# Side-chain substitutions in a minibinder for GrdX

The target is the GrdX protein from Peptococcaceae.

Target sequence: MERAFIISNNPKVWQAYPGSQKIEGSLRQVLVHARNLIHLGCSVINHPLAGSVQLNETPFKSLILTAKSKTVDDRSVRLMESAMEVLNHSPALERKWSERVIRDFQRMDLSLLQSAVDSLPAGFILEGGSLPLPEREEERNL

Starting minibinder: MSVKEEIERIYKKAKRRFKRRKGKSRVFKIGFRLIKRYYKRAKKEKNPKNLRYLLKNAKIAYEIFLRHG

This is the structural model for those sequences.
């Protein structure tokens, strides 16, 4: 069984996945942290550009990484370079989001991560497990 | 109703509302873009599990969309 873990700057992700590494900072800091781990031998499982929201439009990002291997994964390096390139060439929005918009972005990021966790390849175990809130309460109000 | 049909219904409702609104906020635009992309992916998706994820995410995006537009 191979081990996977989450890094995220999203408090809702920290709550749902207590084994996640907390990044108290920007989306950029999440990408930098992932890049450092990849150069230490981790691989990224979910595509950093997935999720349909442009990197400069959301303040939250959650990534699933594998435990270190002996070698650096070239694919993961290229994926992270692409994500950093997008972020570097997109002007940061100076607009502050309202508290409600922040919660909406947090909810969307969590949902995309949950989908990625549920689609983990066979043979992976997520470190620390999940404490799923029933996916339910907010969705059942639709 | 099938999962694909439910996603299409969400997209069509969102499209009508999007066309109707003047002075669209940024979050309203983001929400519509998400719904549209999930709909387009759903048309190509063959795996029922992935279709259910697309529906879940489309419903969340629609809720956000309605809140801001």
């Amino acid at each position: 069984m191979e081990r996977a873990f989450i890094i995220s700057n999203n408090p809702k992700v920290w709550q749902a996945y207590p084994g996640s590494q907390k990044i108290e900072g920007s989306l950029r800091q999440v990408l930098v942290h992932a890049r450092n781990l990849i150069h230490l031998g981790c691989s990224v499982i979910n595509h950093p550009l997935a999720g349909s929201v442009q990197l400069n439009e959301t303040p939250f990002k959650s990534l699933i990484l594998t435990a270190k291997s002996k070698t650096v994964d070239d694919r993961s390096v290229r994926l992270m370079e692409s994500a950093m390139e997008v972020l570097n060439h997109s002007p940061a929005l100076e607009r502050k989001w309202s508290e409600r918009v922040i919660r909406d972005f947090q909810r969307m990021d969590l949902s995309l991560l949950q989908s990625a966790v549920d689609s983990l390849p066979a043979g992976f175990i997520l470190e620390g497990g999940s404490l799923p809130l029933p996916e339910r309460e907010e969705e059942r109000n639709l | 109703m099938s999962v694909k049909e439910e996603i299409e219904r969400i997209y069509k409702k969102a499209k009508r509302r999007f066309k109707r609104r003047k002075g669209k906020s940024r979050v309203f635009k983001i929400g519509f873009r998400l719904i549209k992309r999930y709909y387009k992916r759903a048309k190509k998706e063959k795996n029922p599990k992935n279709l259910r994820y697309l529906l879940k995410n489309a419903k969340i995006a629609y809720e956000i969309f309605l809140r801001h537009g």

All structures and binding effects described here are computed, and none has been measured.

## K59R

What happens when Lys59, on the binder's third helix, becomes arginine? The variant ranks worse than the starting design. Neither side chain keeps a steady contact with GrdX, so nothing local explains this. Elsewhere, the binder's Leu34 and Arg37 lose their packing around the target's Ser52.

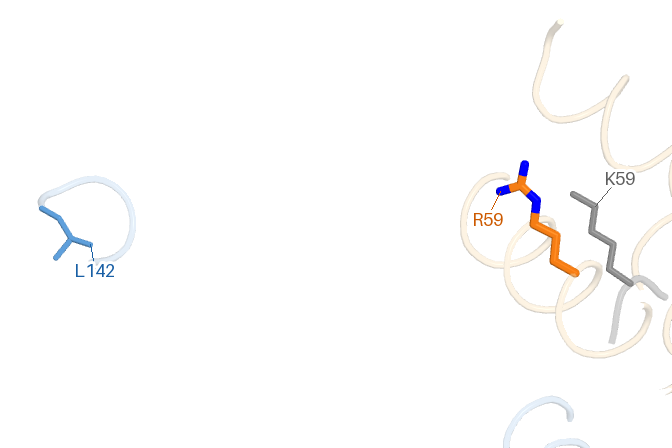
K59R near target Leu142, with the old side chain in gray, the new one in orange and target residues in blue. In every panel, a dashed line is a polar contact in that particular model; some don't hold up in repeat predictions, and the text doesn't count them.

## K56E

How does reversing the charge of Lys56, on the same helix, turn out? K56E ranks far worse. The lysine hydrogen-bonds to the target's Gln114, whereas the glutamate variant cannot be placed on GrdX with confidence. Losing that donor or adding negative charge may be responsible.

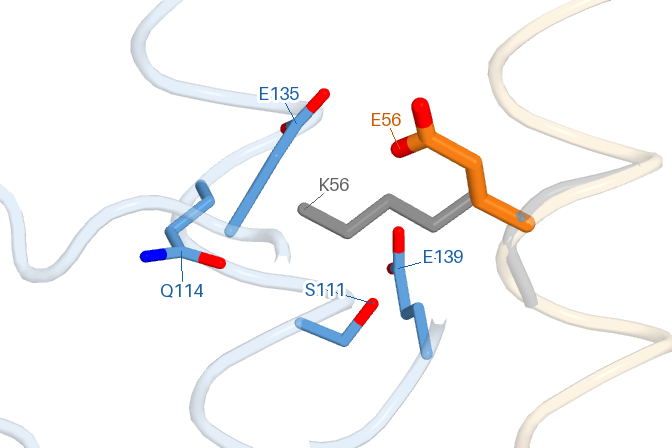
K56E laid onto the earlier design's pose, with target Ser111, Gln114, Glu135 and Glu139.

## Y38W

What does a larger ring do at Tyr38, on the second helix? Y38W is predicted to impair binding. Tyrosine only grazes the target's Ser52, Met108 and Leu112. Tryptophan rests against Leu112, but the binder's Lys49 loses its hydrogen bond to the backbone of target Asp118, perhaps because the extra bulk shifts the fit.

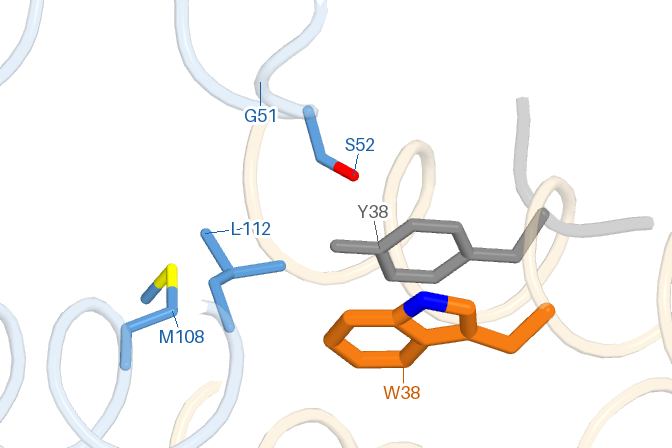
Y38W with target Gly51, Ser52, Met108 and Leu112.

## E63R

What if Glu63, on the third helix, turns positive? With arginine there, the design ranks worse. Glutamate forms a salt bridge with the target's Arg107, and the substitution replaces it with like charges at close range, a likely source of repulsion.

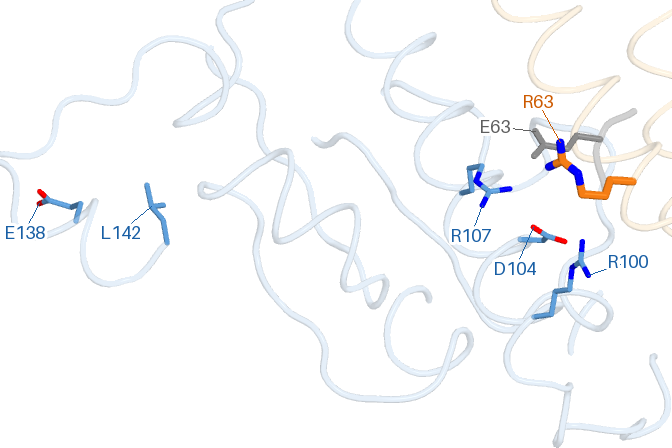
E63R with target Arg100, Asp104, Arg107, Glu138 and Leu142.

## L34F

How does phenylalanine compare with Leu34 on the second helix? L34F is predicted to improve binding and becomes the running best. Leucine lies against the target's Ser52, Val53 and Met108, while the ring keeps Val53 and Met108 and trades Ser52 for Gly51. A broad, flat side chain may suit this spot, since glycine leaves room to approach the backbone.

Packing also appears between binder Val27 and target Phe105, Tyr38 and Leu112, and Ile64 and Met108. This seems to outweigh the loss of binder Tyr53's hydrogen bond to Asp118 and of Asn57's packing on Met108.

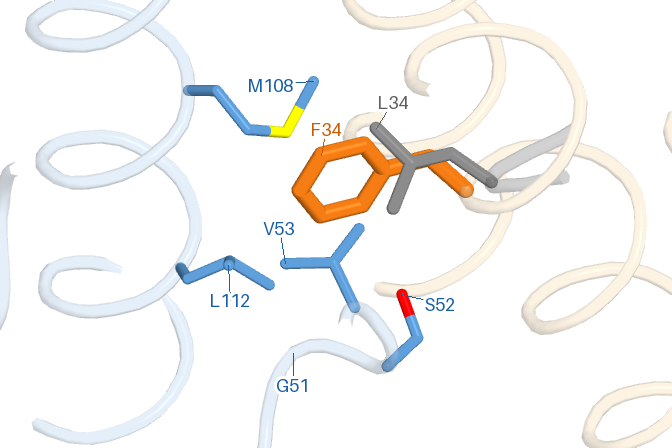
L34F with target Gly51, Ser52, Val53, Met108 and Leu112.

## Y53R

With Phe34 in place, what does arginine do at Tyr53 on the third helix? The ranking is about the same, so tyrosine stays. Both side chains lie against the target's Ser115 and Asp118. Arginine also reaches Ser119 and makes a salt bridge and a backbone hydrogen bond with Asp118. These bring no net gain, possibly because water competes for the same polar groups.

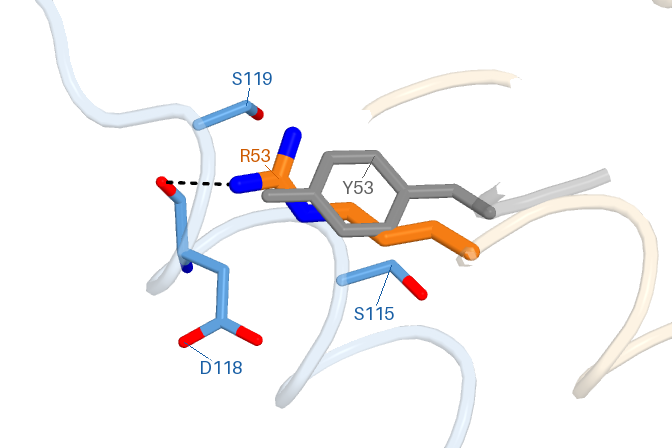
Y53R with target Ser115, Asp118 and Ser119.

## R67H

What follows from putting histidine in place of Arg67, near the end of the third helix? R67H ranks worse than the running best. Arginine forms a salt bridge with the target's Asp104 and packs along Arg100, despite the positive charges of Arg100 and Arg107 nearby. Histidine keeps the packing and hydrogen-bonds to Arg100, but that apparently cannot replace the lost salt bridge.

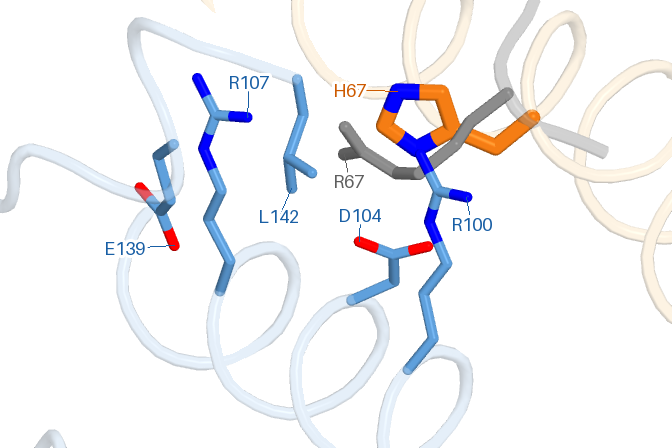
R67H with target Arg100, Asp104, Arg107, Glu139 and Leu142.

## R33S

What happens when Arg33, on the second helix, shrinks to serine? Predicted binding is about unchanged, and the substitution is not kept. The salt bridge with the target's Glu57 disappears, and serine makes no lasting contact of its own. This charge pair seems to contribute little.

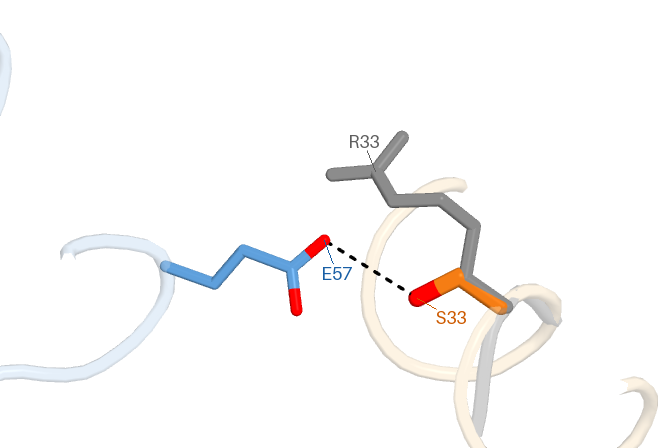
R33S with target Glu57.

## R37Q

How does neutral glutamine fare at Arg37, a turn further along? R37Q ranks about level with the running best, which keeps its arginine. That arginine packs against the target's Gly51 and hydrogen-bonds to the backbone of Ser52, while glutamine merely brushes Ser52. The arginine's hold on this loop appears dispensable.

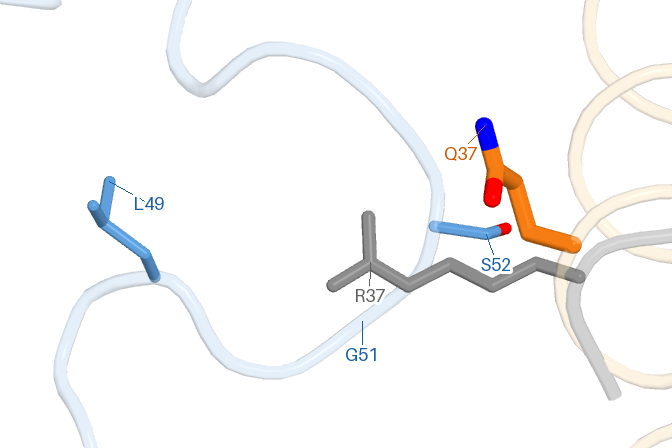
R37Q with target Leu49, Gly51 and Ser52.

## N57Q

What does lengthening Asn57 to glutamine do in the middle of the third helix? It is predicted to impair binding. Asparagine hydrogen-bonds to the target's Ser111 and Ser115. Glutamine keeps the Ser115 bond and packs against Leu112 but loses Ser111, and the binder's Lys56 lets go of Gln114. The shorter amide probably fits the spacing of the serines better.

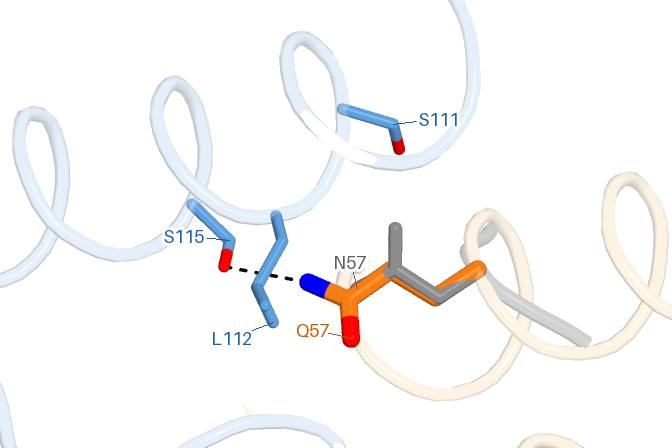
N57Q with target Ser111, Leu112 and Ser115.

## R67Y

And if Arg67 becomes tyrosine? The design ranks worse. Like histidine, tyrosine packs against the target's Arg100 and hydrogen-bonds to it, but offers no salt bridge to Asp104. Relief from the neighboring like charges again seems too small a return.

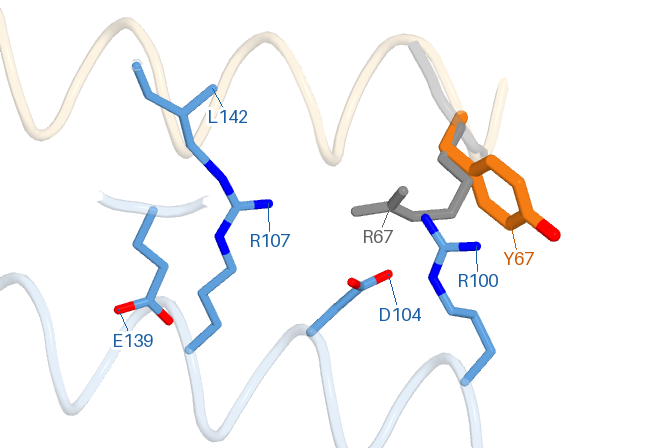
R67Y with target Arg100, Asp104, Arg107, Glu139 and Leu142.

## R67L

What about leucine at the same position? R67L ranks far worse. No reliable bound arrangement emerges, so its contacts are unknown. A purely nonpolar side chain can neither pair with the target's Asp104 nor hydrogen-bond to Arg100, which may explain the size of the drop.

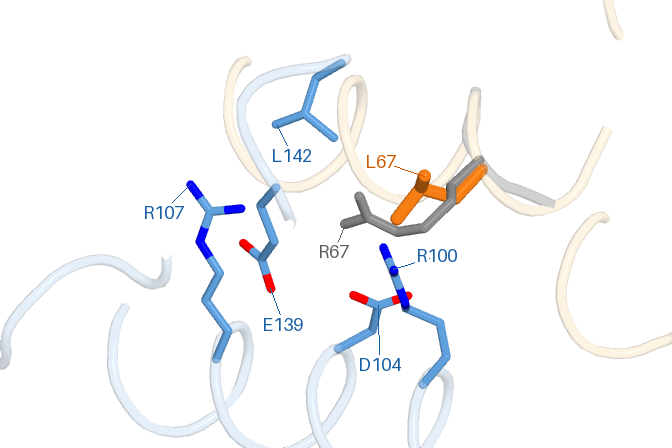
R67L laid onto the earlier design's pose, with target Arg100, Asp104, Arg107, Glu139 and Leu142.

## I60V

What comes of trimming Ile60, on the third helix, to valine? I60V ranks better and joins L34F in the running best. Both residues pack against the target's Arg107 and Met108, so the visible gains lie elsewhere. Binder Tyr53 now hydrogen-bonds to the backbone of Asp118, and Asn57 packs against Leu112 and bonds to its backbone. The smaller side chain may let the helix settle more snugly.

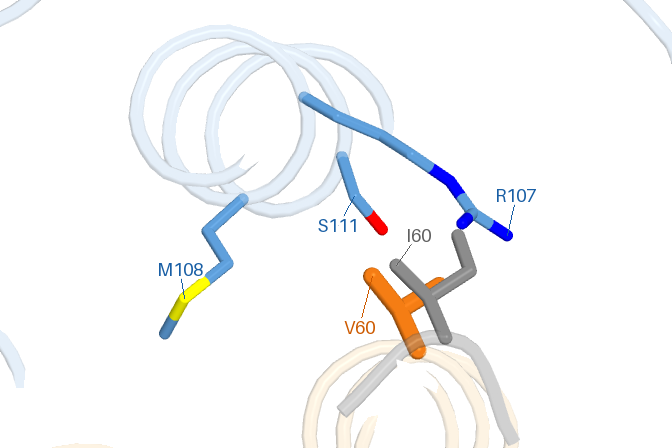
I60V with target Arg107, Met108 and Ser111.

## R67T

On this updated design, how does threonine do in place of Arg67? Binding is predicted to weaken. Threonine hydrogen-bonds to the target's Arg100 but gives up both the packing against it and the Asp104 salt bridge. Binder Arg37 also loses its bond to the Ser52 backbone. The missing salt bridge is the likely common thread at position 67.

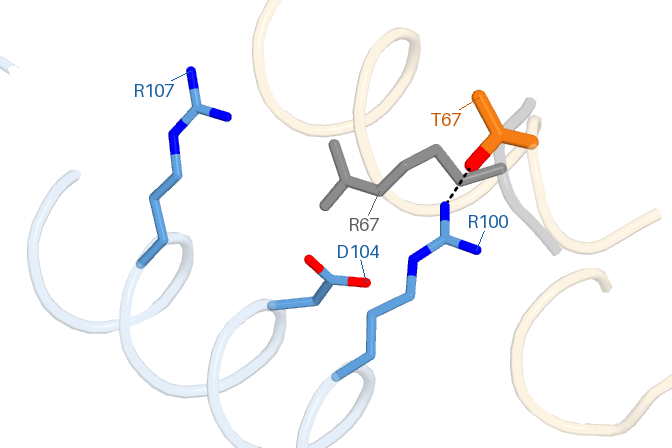
R67T with target Arg100, Asp104 and Arg107.

## R37Y

What does an aromatic ring do at Arg37? R37Y ranks worse. In the running best, arginine packs against the target's Ser52 and Val53 and bonds to the Ser52 backbone, whereas tyrosine rests only on Gly51. Binder Asn57 also loses its bond to the Leu112 backbone, and Arg67 its packing on Arg100. Since glutamine is tolerated here, the ring's bulk is a likelier cause than the lost charge.

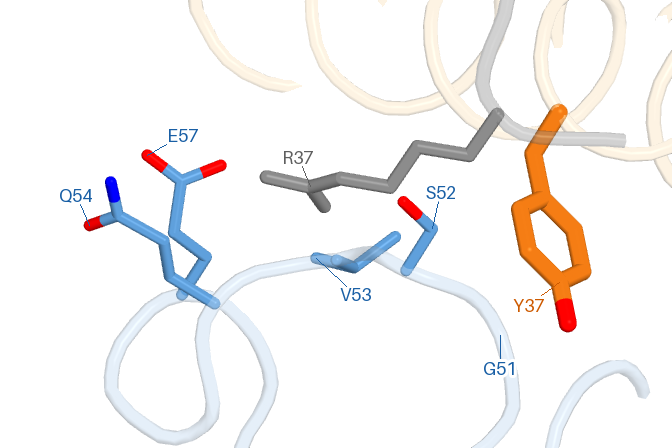
R37Y with target Gly51, Ser52, Val53, Gln54 and Glu57.

## G31F

What happens when Gly31, on the second helix, becomes phenylalanine? G31F is predicted to improve binding and is added to the running best. Glycine has no steady contact with GrdX, while the ring packs against the target's Phe105 and Met108, plausibly filling an empty hydrophobic space. Replacing glycine may also steady the helix.

Other contacts rearrange. Binder Arg26 gains packing on Arg95 and Asn57 on Met108, and the backbone of Arg67 bonds to Arg100. Among the losses, binder Val27 leaves Phe105 and Arg37 stops packing on Ser52.

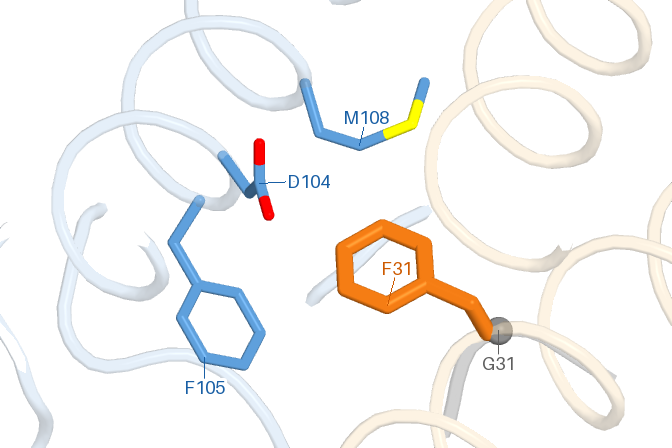
G31F with target Asp104, Phe105 and Met108.

## N57M

How does methionine compare with Asn57? The variant ranks far worse. Methionine preserves the packing against the target's Met108 and Leu112, but the hydrogen bonds to Ser111 and Ser115 vanish, as does the new backbone bond from binder Arg67 to Arg100. Together with N57Q, this suggests that the site needs a polar group at just the right reach.

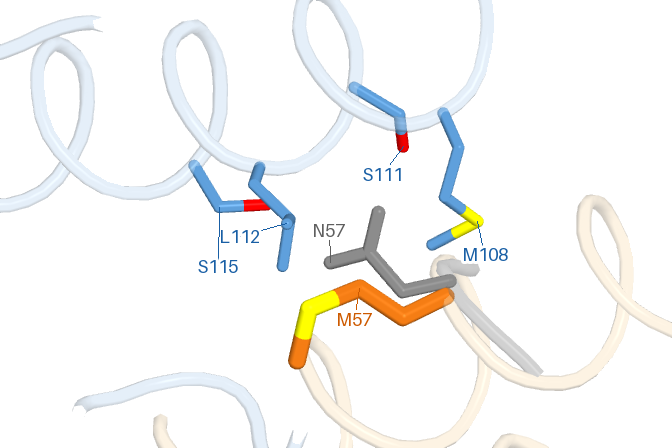
N57M with target Met108, Ser111, Leu112 and Ser115.

## The final design

The best design overall carries L34F, I60V and G31F. It ranks far better than the start, and its interface is predicted with confidence.

Final sequence: MSVKEEIERIYKKAKRRFKRRKGKSRVFKIFFRFIKRYYKRAKKEKNPKNLRYLLKNAKVAYEIFLRHG

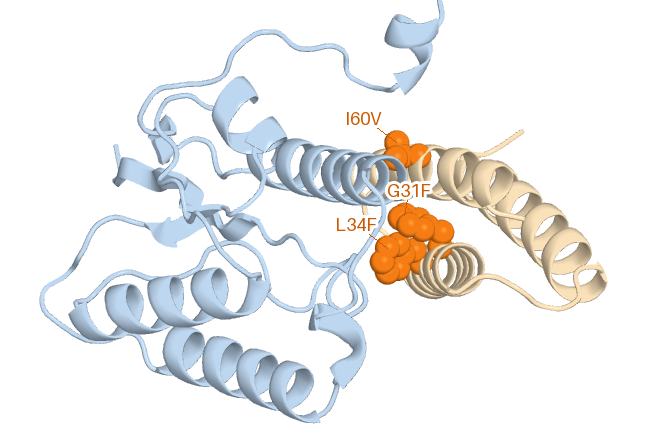
The final complex, with the target in pale blue, the binder in pale orange and side chains that differ from the start as orange spheres.

## What GrdX wants from a binder

The predictions favor hydrophobic packing around the target's Met108, with phenylalanine at binder positions 31 and 34 and a compact valine at 60. Binder Val27 and Ile30 extend this surface toward Trp97, though neither is varied here.

Along the third helix, they favor well-matched polar partners: Lys56 for the target's Gln114, Asn57 for Ser111 and Ser115, Glu63 for Arg107, and Arg67 for Asp104. Positions 33, 37 and 53 are more forgiving, accepting serine, glutamine and arginine respectively with little predicted change.

The changes to avoid are charge reversals at 56 and 63, longer or nonpolar side chains at 57, and uncharged ones at 67, especially leucine. Tyrosine at 37, tryptophan at 38 and arginine at 59 also rank worse. Added bulk is favored where it meets the target's hydrophobic patch at Phe105 and Met108.